# Learning an antibody interface on the chaperone Tir, one swap at a time

## The starting design

The target was the molecular chaperone Tir from Alphaproteobacteria, possibly one domain of it. The binder was an antibody Fv, a paired heavy and light variable domain, marked here as H: and L:. Residues are numbered sequentially along each chain.

Target sequence: MTAMQDEEIKSALRLFCEFNGIEVPETIDDDVIAIDVNGVTEIWLSYLDAGELEVYAEIEGIDTDDPGIQRLLLESNFMGMATGSARFAISPVNDKAVLSERWNYERLLAENAPEGLGRFAAMVESWRTEGVALLQSKARGDEEQPGVPENAEIFRL

Starting binder sequence: VH: QVQLVQSGSELKKPGASVKVSCKASGYNFTIHAIHWVRQAPGQGLEWMGWIFPGDGEITYADDFKGRFVFSLDTSVSTAYLQISSLKAEDTAVYYCARANILIDTLDYWGQGTLVTVSS VL: DIVMTQSPLSLPVTPGEPASISCKSSQSLRPPEKQSLLTAWYLQKPGQSPQLLIYWLSSRASGVPDRFSGSGSGTDFTLKISRVEAEDVGVYYCKQSFGSPAFGQGTKLEIK

A model of the two together, with the target as the first chain:
């Protein structure tokens, strides 16, 4: 059952690539597949049990050890406010921030699948180009500090 | 620096067509939607719809389905608003604005394009 | 479609005094927390394009002074200015983005 579903999802992914003018990745038979959306946004796919794909990307430059950043990542997930149908996680393997969403066979073959992938890629690229600075700004300056002027900090240095 | 620069004002007669351009710079044009907003003289802001450069998806507000057409030229990072069969009531300033996908709001606006349709 | 209704439509204010602008949605949407968070405020100064003030109900956009604050719940939203300055003159618009986006009618703030 699982092996049959894996072959079905691989076949669906080949058709998706062909219909959308995407080269079938050399990695399609690997555990992790890399594809390049719009020639600029690399995303990864991992085969999951029960014929699903995890569609994901790492977002570099996020300080995942900072509790303020951790909170902001969780807030970004709230009802998809800054993540859409995706979500942030922190990888327990390498501590990187990861943006991911789950696709099944039916979603991959849906008429709007290219639009769905394009939106995920835009979300990834937005986080890679603008989101890291947004997080840093929100973590440092969400509110002006009422009791500690900025020039007081300069004197400590 | 993110910037949206619109084409200059237009003076048209009823029944003509107009095409307003909105050139984006300072970011990857494909990652944020472009919204169009109308402001008739002395009136408030009226949302017209959006177009997403990443996949070309378009949504029109109900009152703007028909004579109003959004389009893109991604090779020059430009969005367009075309209005056909112009009427006097189409006289307005037309804004393009970038909808930031991360905060779901219009964070950068063009300078506006005045379209005047003499009755 | 959702209608956003602002009150008041005209707001003359003495410099240094507080100001408050109300915005009400015509429909309660589910989930109500997402409806609240997809509320923003814009300022259009005379002769200028609109500029973002508040996003996600209460987050200030970059460069917006902390005398501006947004709040609300359900269908009722408020923009407050703790001490009005001459540079705050213009028309304030609320906007919701959940489902079909809609602007309020605008509130003209003037120095009296």
């Amino acid at each position: 059952m699982t092996a049959m579903q894996d072959e079905e999802i691989k076949s669906a992914l080949r058709l998706f690539c062909e219909f959308n003018g995407i080269e079938v990745p050399e990695t399609i038979d690997d555990d992790v597949i890399a594809i390049d959306v719009n020639g600029v946004t690399e995303i990864w796919l991992s085969y999951l049990d029960a014929g699903e794909l995890e569609v994901y990307a790492e977002i570099e430059g996020i300080d995942t050890d900072d509790p303020g950043i951790q909170r902001l990542l969780l807030e970004s997930n709230f009802m998809g406010m800054a993540t859409g149908s995706a979500r942030f996680a922190i990888s327990p393997v390498n501590d990187k921030a990861v943006l991911s969403e789950r696709w099944n066979y039916e979603r991959l073959l849906a008429e709007n699948a290219p639009e769905g992938l394009g939106r995920f890629a835009a979300m990834v690229e937005s986080w890679r180009t603008e989101g890291v600075a947004l997080l840093q700004s929100k973590a440092r300056g969400d509110e002006e500090q009422p009791g500690v002027p900025e020039n007081a900090e300069i004197f400590r240095l | 620096q993110v910037q949206l620069v619109q084409s200059g004002s237009e003076l048209k007669k009823p029944g003509a067509s107009v095409k307003v351009s909105c050139k984006a710079s300072g970011y990857n044009f494909t990652i944020h939607a472009i919204h169009w907003v109308r402001q008739a003289p002395g009136q408030g802001l009226e949302w017209m719809g959006w177009i997403f450069p990443g996949d070309g998806e378009i949504t029109y507000a109900d009152d703007f389905k028909g004579r109003f057409v959004f389009s893109l030229d991604t090779s020059v990072s430009t969005a367009y608003l075309q209005i056909s069969s112009l009427k006097a009531e189409d006289t307005a300033v037309y804004y393009c604005a970038r909808a930031n996908i991360l905060i779901d709001t219009l964070d950068y606006w063009g300078q506006g394009t005045l379209v005047t349709v003499s009755s | 479609d959702i209608v956003m209704t602002q009150s008041p439509l005209s707001l003359p204010v003495t410099p240094g005094e507080p100001a408050s602008i109300s915005c009400k949605s015509s429909q309660s949407l589910r989930p109500p927390e997402k409806q609240s968070l997809l509320t923003a405020w814009y300022l259009q100064k005379p002769g200028q394009s609109p500029q973002l003030l508040i996003y996600w109900l209460s987050s200030r956009a970059s460069g917006v002074p902390d005398r501006f604050s947004g709040s609300g719940s359900g269908t009722d939203f408020t923009l407050k200015i703790s001490r009005v300055e001459a540079e705050d003159v213009g028309v304030y618009y609320c906007k919701q983005s959940f489902g079909s986006p809609a602007f309020g009618q605008g509130t003209k703030l003037e120095i009296k």

Everything said here about structure or binding comes from computation; nothing was measured, and whether any of these designs really binds is unknown.

In the starting model, the heavy chain lay mainly along target helices. H:Asp55 and H:Glu57 formed salt bridges with target Arg119, H:Phe52 rested on Arg119 and Ala122, and H:Ile31 sat against Ala122, Glu125 and Ser126. Further along, H:Arg98 and H:His32 both engaged target Glu130, by a salt bridge and a hydrogen bond. H:Ile101 met Met123, while H:Leu102 settled among Ser126, Trp127 and Leu134.

The light chain covered a neighbouring target loop. L:Pro31, L:Glu33, L:Lys34, L:Leu37, L:Leu38 and L:Trp56 together contacted Phe78, Met79, Met81 and Ala82.

Each candidate below changed one residue of the baseline, the best design so far.

## H:Arg98Lys

The first candidate carried the swap H:Arg98Lys, in the heavy chain's third loop (CDR-H3). It is expected to be a much weaker binder than the starting design, so the baseline stayed put. Arginine's salt bridge with target Glu130 survived in lysine's hands, and H:Asn100 even added a hydrogen bond to the same glutamate. But the pose shifted, and contacts were lost between H:Phe52 and Ala122, H:Ile101 and Met123, and H:Leu102 and Leu134. Since the positive charge was kept, the poorer nonpolar packing is the likelier reason.

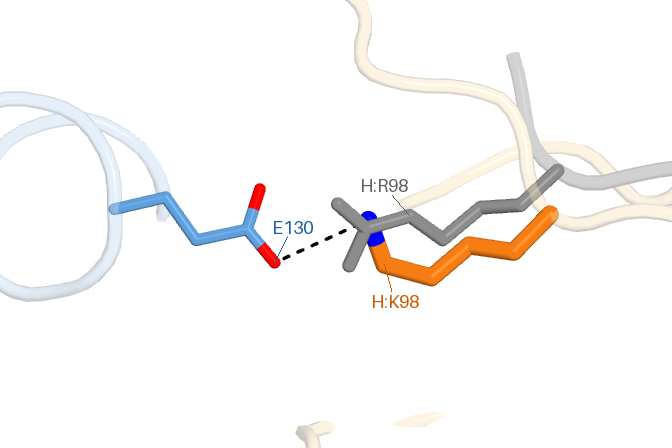
The swap H:Arg98Lys beside target Glu130, with the old side chain in gray, the new one in orange and the target residue in blue. Only one of the repeated predictions is pictured each time, with dashes for its possible hydrogen bonds; the text follows the consensus of the predictions, so the two can differ.

## H:Ile101Val

Next came H:Ile101Val, also in CDR-H3. By the model, this candidate is far less likely to bind than the baseline, and it was not kept. Isoleucine had rested firmly on target Met123. Valine made only slight contact with Met81, Met123 and Ser126, in a shifted pose. Valine is the smaller side chain, so it probably filled the space less well.

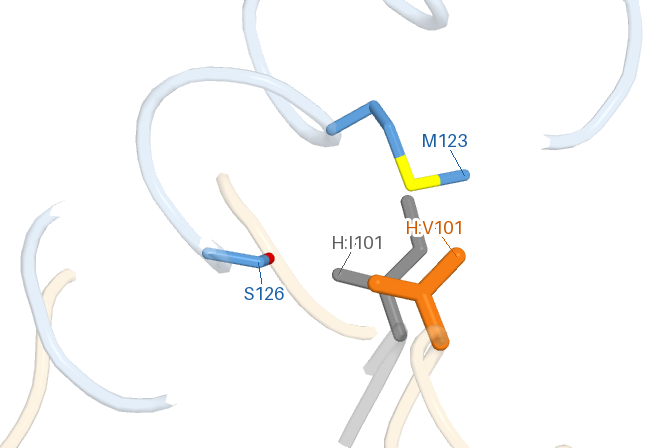
The swap H:Ile101Val, drawn with target Met123 and Ser126.

## H:Ile101Gln

The same position was then changed differently, with H:Ile101Gln. This candidate comes out ahead in the prediction and became the new baseline. Glutamine kept the contact with target Met123 that isoleucine had made, and added a hydrogen bond to Ser126, again with some shift in the pose. A plausible reason is that glutamine is long enough to reach the methionine, yet polar enough to pair with the serine.

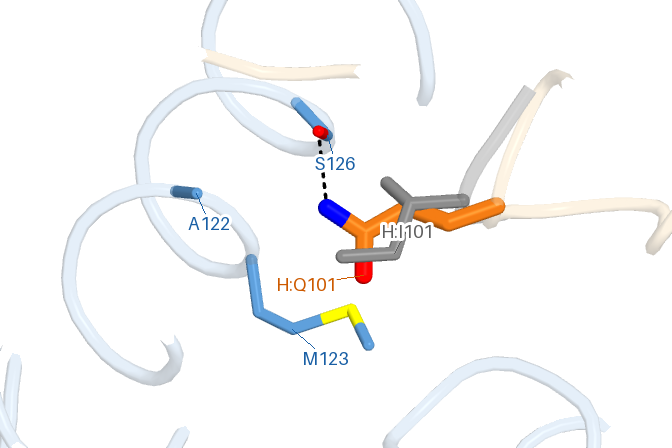
The swap H:Ile101Gln, drawn with target Ala122, Met123 and Ser126.

## L:Leu38Pro

Attention moved to the light chain's first loop (CDR-L1), with L:Leu38Pro on top of H:Gln101. The candidate comes out behind in the prediction, and the baseline was unchanged. Leucine had sat against target Met81, and so did proline, although the pose shifted. The contacts therefore do not explain the result. Proline restricts the backbone, which may have disturbed the loop, but that is only a guess.

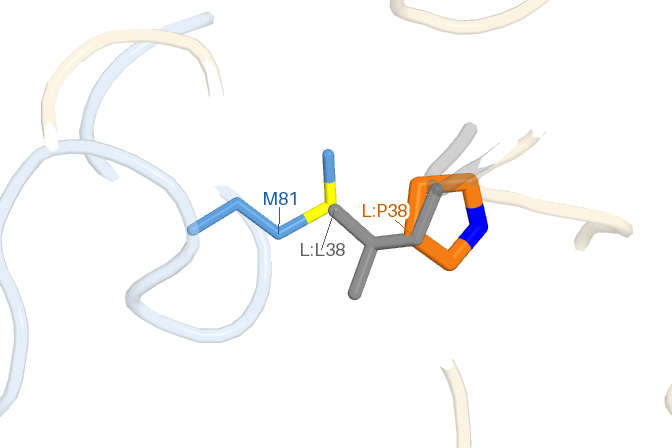
The swap L:Leu38Pro near target Met81, with the old binder laid onto the new pose.

## H:Tyr27His

H:Tyr27His altered the start of the heavy chain's first loop (CDR-H1). It is predicted to be harmful, and the baseline held. Tyrosine had only grazed target Glu130, and histidine did the same. The pose shifted, but nothing in the contacts says why this cost anything.

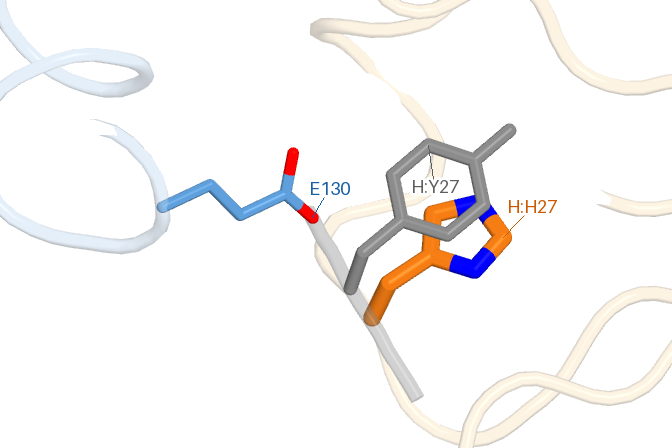
The swap H:Tyr27His, drawn with target Glu130.

## H:Asp104Asn

Back in CDR-H3, the next candidate carried H:Asp104Asn. It is expected to be a stronger binder than the baseline and replaced it, so H:Gln101 and H:Asn104 were both carried forward. The aspartate had made no lasting contact with the target. Asparagine lay against target Met81, and its side chain formed a hydrogen bond with that residue's backbone. The pose shifted, and H:Phe52 lost its contact with Arg119. The new bond on Met81 probably outweighed that loss, and an uncharged amide seems to suit this spot better than a negative charge.

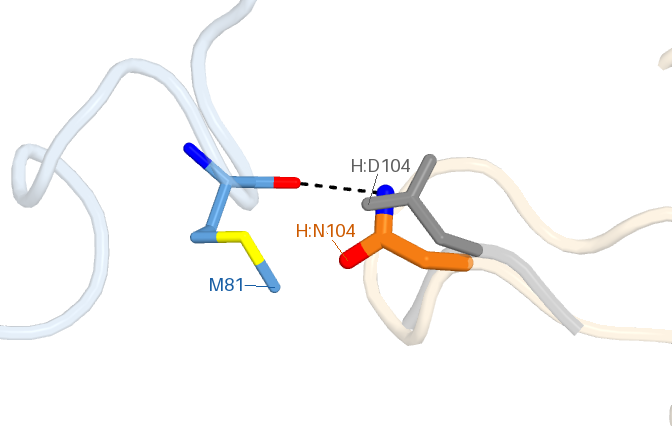
The swap H:Asp104Asn, drawn with target Met81.

## L:Ser59Asp

L:Ser59Asp fell in the light chain's second loop (CDR-L2). The model saw it as harmless but no improvement: roughly level with the baseline, which was kept. Serine had no steady partner on the target, whereas aspartate formed a salt bridge with Lys138, as opposite charges can. In the shifted pose H:Phe52 regained Arg119, but H:Leu102 lost Leu134. That lost packing may have offset the new attraction.

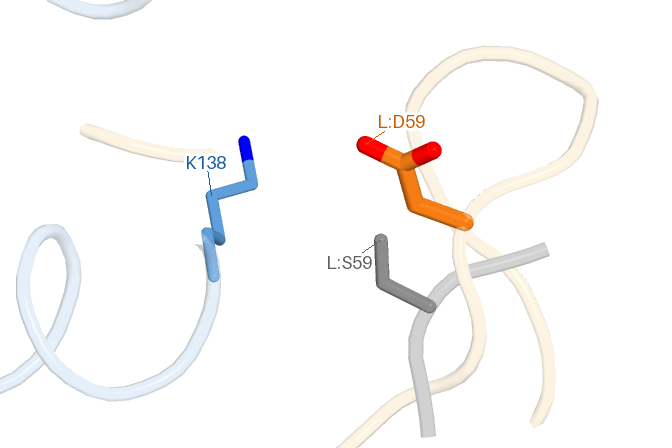
The swap L:Ser59Asp, drawn with target Lys138.

## H:Gly54Gln

In the heavy chain's second loop (CDR-H2), the swap was H:Gly54Gln. This candidate, too, is predicted to bind about as well as the baseline, and was not carried forward. Glycine had lightly brushed target Gly118, Arg119 and Ala122. Glutamine settled on Gly118 and formed a hydrogen bond with Asn38. Meanwhile H:Phe52 gave up Ala122 for Arg119, so the gain may have been balanced by that rearrangement.

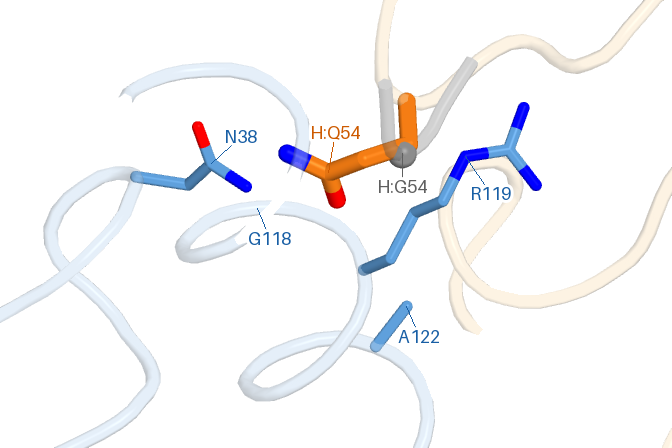
The swap H:Gly54Gln, drawn with target Asn38, Gly118, Arg119 and Ala122.

## H:Ile31Asp

H:Ile31Asp placed an acid in CDR-H1. The candidate is less likely to bind than the baseline, by the model, and was dropped. Isoleucine had rested on target Glu125 and Ser126, with its backbone hydrogen-bonded to Ser126. Aspartate touched Ala122 and Glu125 instead, and the backbone bond was gone. Elsewhere, H:His32 lost its hydrogen bond to Glu130, H:Phe52 lost Ala122, and H:Asp107 came near Glu130. The likely problem is charge: aspartate and Glu125 are both negative.

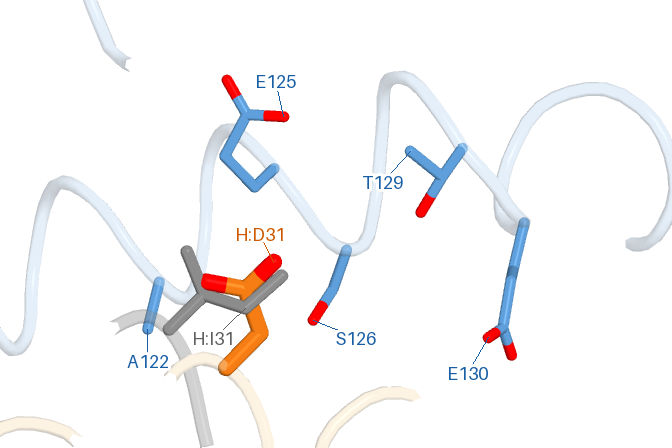
The swap H:Ile31Asp, drawn with target Ala122, Glu125, Ser126, Thr129 and Glu130.

## H:Tyr27Asp

Position 27 came up again with H:Tyr27Asp. It is expected to be a weaker binder, and the baseline stayed. Where tyrosine had grazed target Glu130, aspartate brought a negative charge close to it, and H:Asp107 did likewise. H:Asn100 gained a hydrogen bond to Glu130, and H:Ile31 exchanged Ser126 for Ala122. Like charges probably contributed, though they cannot be the whole story at this position, since histidine had also fallen behind.

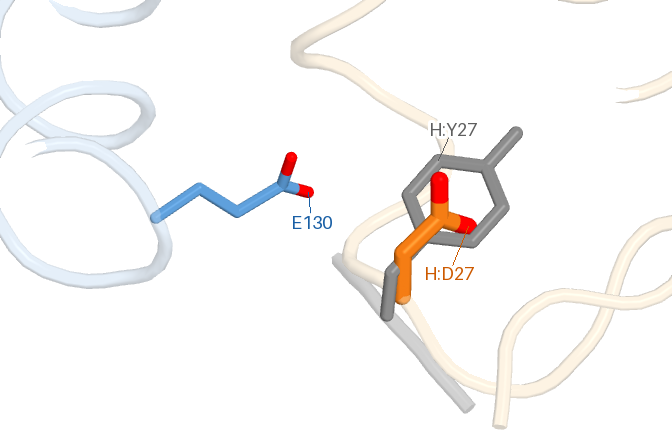
The swap H:Tyr27Asp, drawn with target Glu130.

## H:Tyr27Leu

A third change at the same place was H:Tyr27Leu. It comes out far behind the baseline in the prediction and was rejected. Leucine had no steady contact with the target, so even tyrosine's light touch on Glu130 was gone. The pose shifted, and H:Ile31 picked up Ala122. Losing so slight a touch hardly accounts for so large a drop, and the contacts offer no better reason.

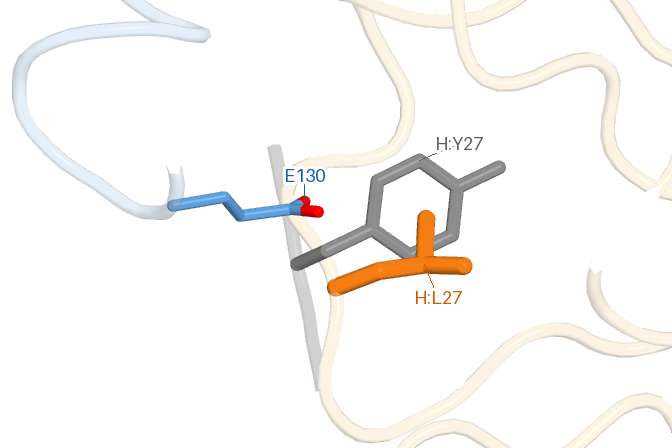
The swap H:Tyr27Leu, drawn with target Glu130.

## L:Thr39Ile

L:Thr39Ile changed the CDR-L1 residue next to L:Leu38. It is predicted to be harmless, finishing level with the baseline, which was retained. Neither threonine nor isoleucine made steady contact with the target, and no other contact changed. A residue facing away from the partner can often vary without much effect on binding.

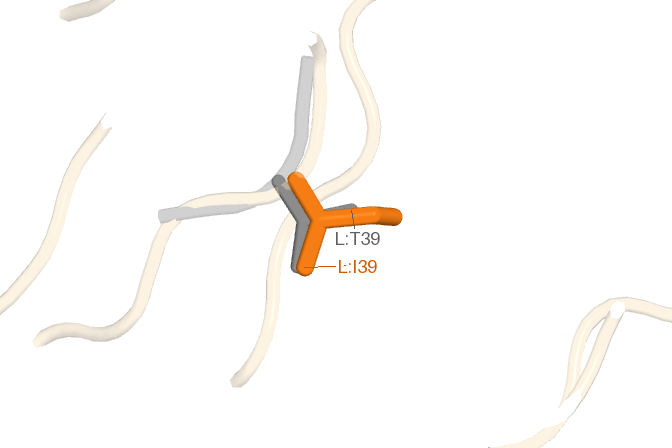
The swap L:Thr39Ile, with no target residue close enough to be drawn.

## H:Asn100Gly

In CDR-H3, H:Asn100Gly removed a side chain altogether. By the model, this candidate is far less likely to bind, and the baseline remained. Asparagine had touched target Glu130 only lightly. With glycine, the prediction could not settle on a trustworthy placement, so there are no new contacts to interpret. Glycine is the most flexible residue, and a looser loop is one possible reason.

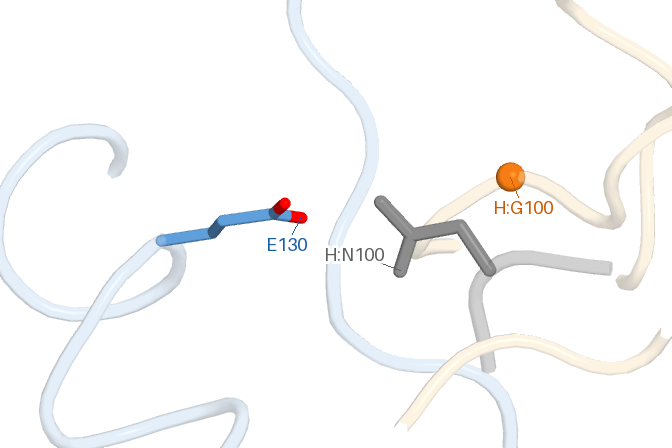
The swap H:Asn100Gly, drawn with target Glu130.

## H:Leu102Arg

The neighbouring swap H:Leu102Arg put a positive charge in the middle of the interface. It is predicted to be strongly harmful, and it was not kept. Leucine had nestled among target Ser126, Trp127, Glu130 and Leu134. Arginine gained a salt bridge with Glu130, a hydrogen bond to Ser126 and contact with Gly131, but lost Leu134. Around it, H:His32 lost its bond to Glu130 and H:Gln101 its bond to Ser126. H:Phe52 moved from Ala122 to Arg119, H:Ile31 reached Ala122, and H:Asp107 came near Glu130. The likely reason is that a charged side chain suits this partly nonpolar pocket poorly, even with an acid nearby.

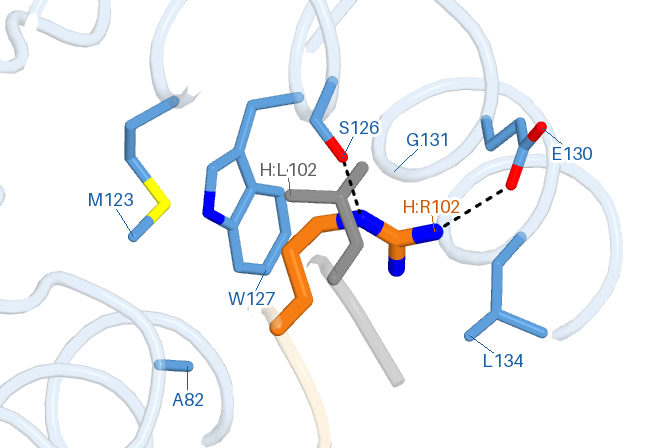
The swap H:Leu102Arg, drawn with target Ala82, Met123, Ser126, Trp127, Glu130, Gly131 and Leu134.

## H:Asn28Phe

H:Asn28Phe brought an aromatic ring into CDR-H1. The prediction put it about even with the baseline, which was left as it was. Asparagine had rested on target Glu125; phenylalanine did so too and also reached Thr129. The larger side chain found more to touch, but those neighbours are polar, which may be why it brought no predicted benefit.

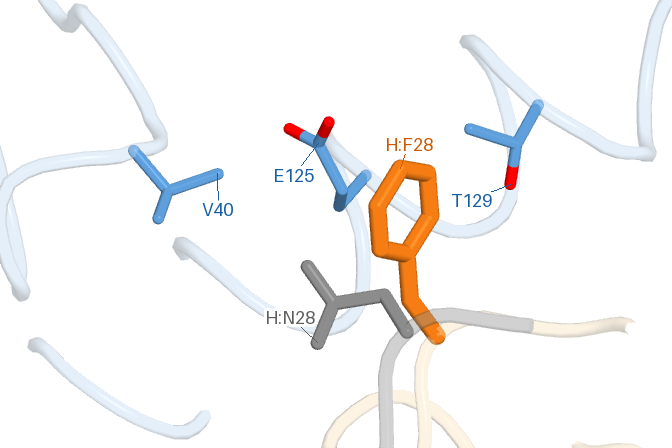
The swap H:Asn28Phe, drawn with target Val40, Glu125 and Thr129.

## L:Leu37Thr

The last candidate carried L:Leu37Thr in CDR-L1. It is expected to be a weaker binder than the baseline and was set aside. Leucine had covered target Phe78 and Met81, while threonine kept only Met81. The pose shifted, and H:Asn104 no longer rested on Met81. Threonine is smaller and more polar, so it probably served this greasy patch less well.

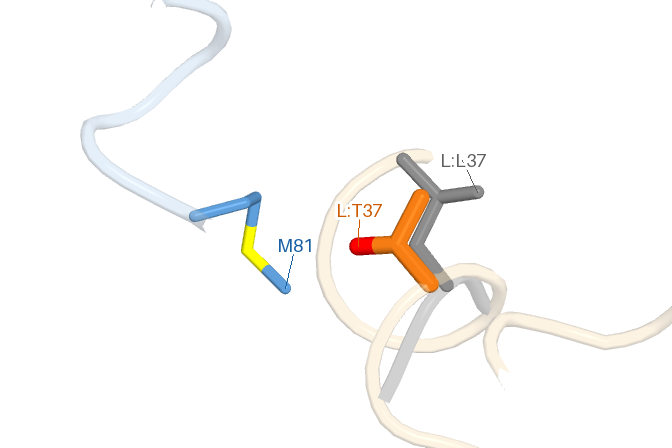
The swap L:Leu37Thr near target Met81, with the old binder laid onto the new pose.

## The final design

The overall best was the baseline with H:Ile101Gln and H:Asp104Asn, and it is expected to be a much stronger binder than the starting design. Its interface was predicted with confidence.

Final binder sequence: VH: QVQLVQSGSELKKPGASVKVSCKASGYNFTIHAIHWVRQAPGQGLEWMGWIFPGDGEITYADDFKGRFVFSLDTSVSTAYLQISSLKAEDTAVYYCARANQLINTLDYWGQGTLVTVSS VL: DIVMTQSPLSLPVTPGEPASISCKSSQSLRPPEKQSLLTAWYLQKPGQSPQLLIYWLSSRASGVPDRFSGSGSGTDFTLKISRVEAEDVGVYYCKQSFGSPAFGQGTKLEIK

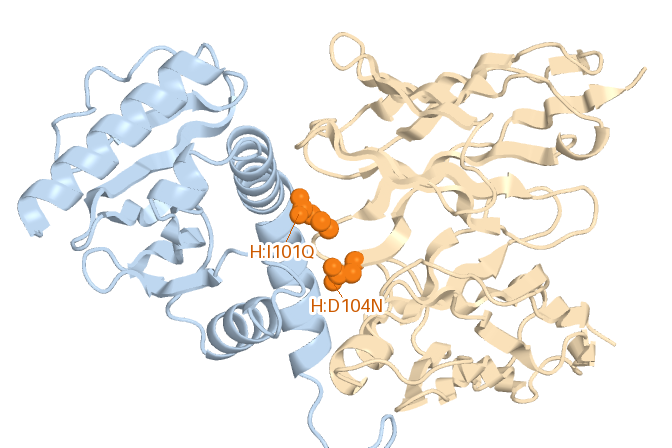
The whole final complex, with the target in pale blue, the binder in pale orange and the side chains that differ from the start as orange spheres.

## What this target wants from a binder

The predictions favor a heavy chain that mixes charge, polarity and grease along the target's helices. Near Glu130, they favor arginine at H:98; lysine kept the salt bridge but fell far behind, so charge alone does not seem to be enough. H:Asp55 and H:Glu57 pair sensibly with the positive Arg119, though neither was varied.

In the centre, H:102 favors leucine, set among Ser126, Trp127, Glu130 and Leu134, over arginine. H:101 favors a side chain that reaches Met123 and can also hydrogen-bond to Ser126: glutamine did both, while valine lost most of its grip. At H:104, a neutral amide that can bond to the backbone of Met81 was favored over an acid.

On the light-chain side, the loop around Phe78 and Met81 favors nonpolar bulk, most clearly leucine at L:37. Leucine was also favored over proline at L:38, for reasons the contacts do not show.

The main thing to avoid is added negative charge facing Glu125 and Glu130, as with aspartate at H:31 or H:27. Tyrosine at H:27 and asparagine at H:100 are also best left alone on this evidence, even though they barely met the target and the reasons remain uncertain. By contrast, the single swaps tried at H:28, H:54, L:39 and L:59 made little predicted difference. Several of them added contacts, a reminder that a new contact helps only if the rest of the interface holds.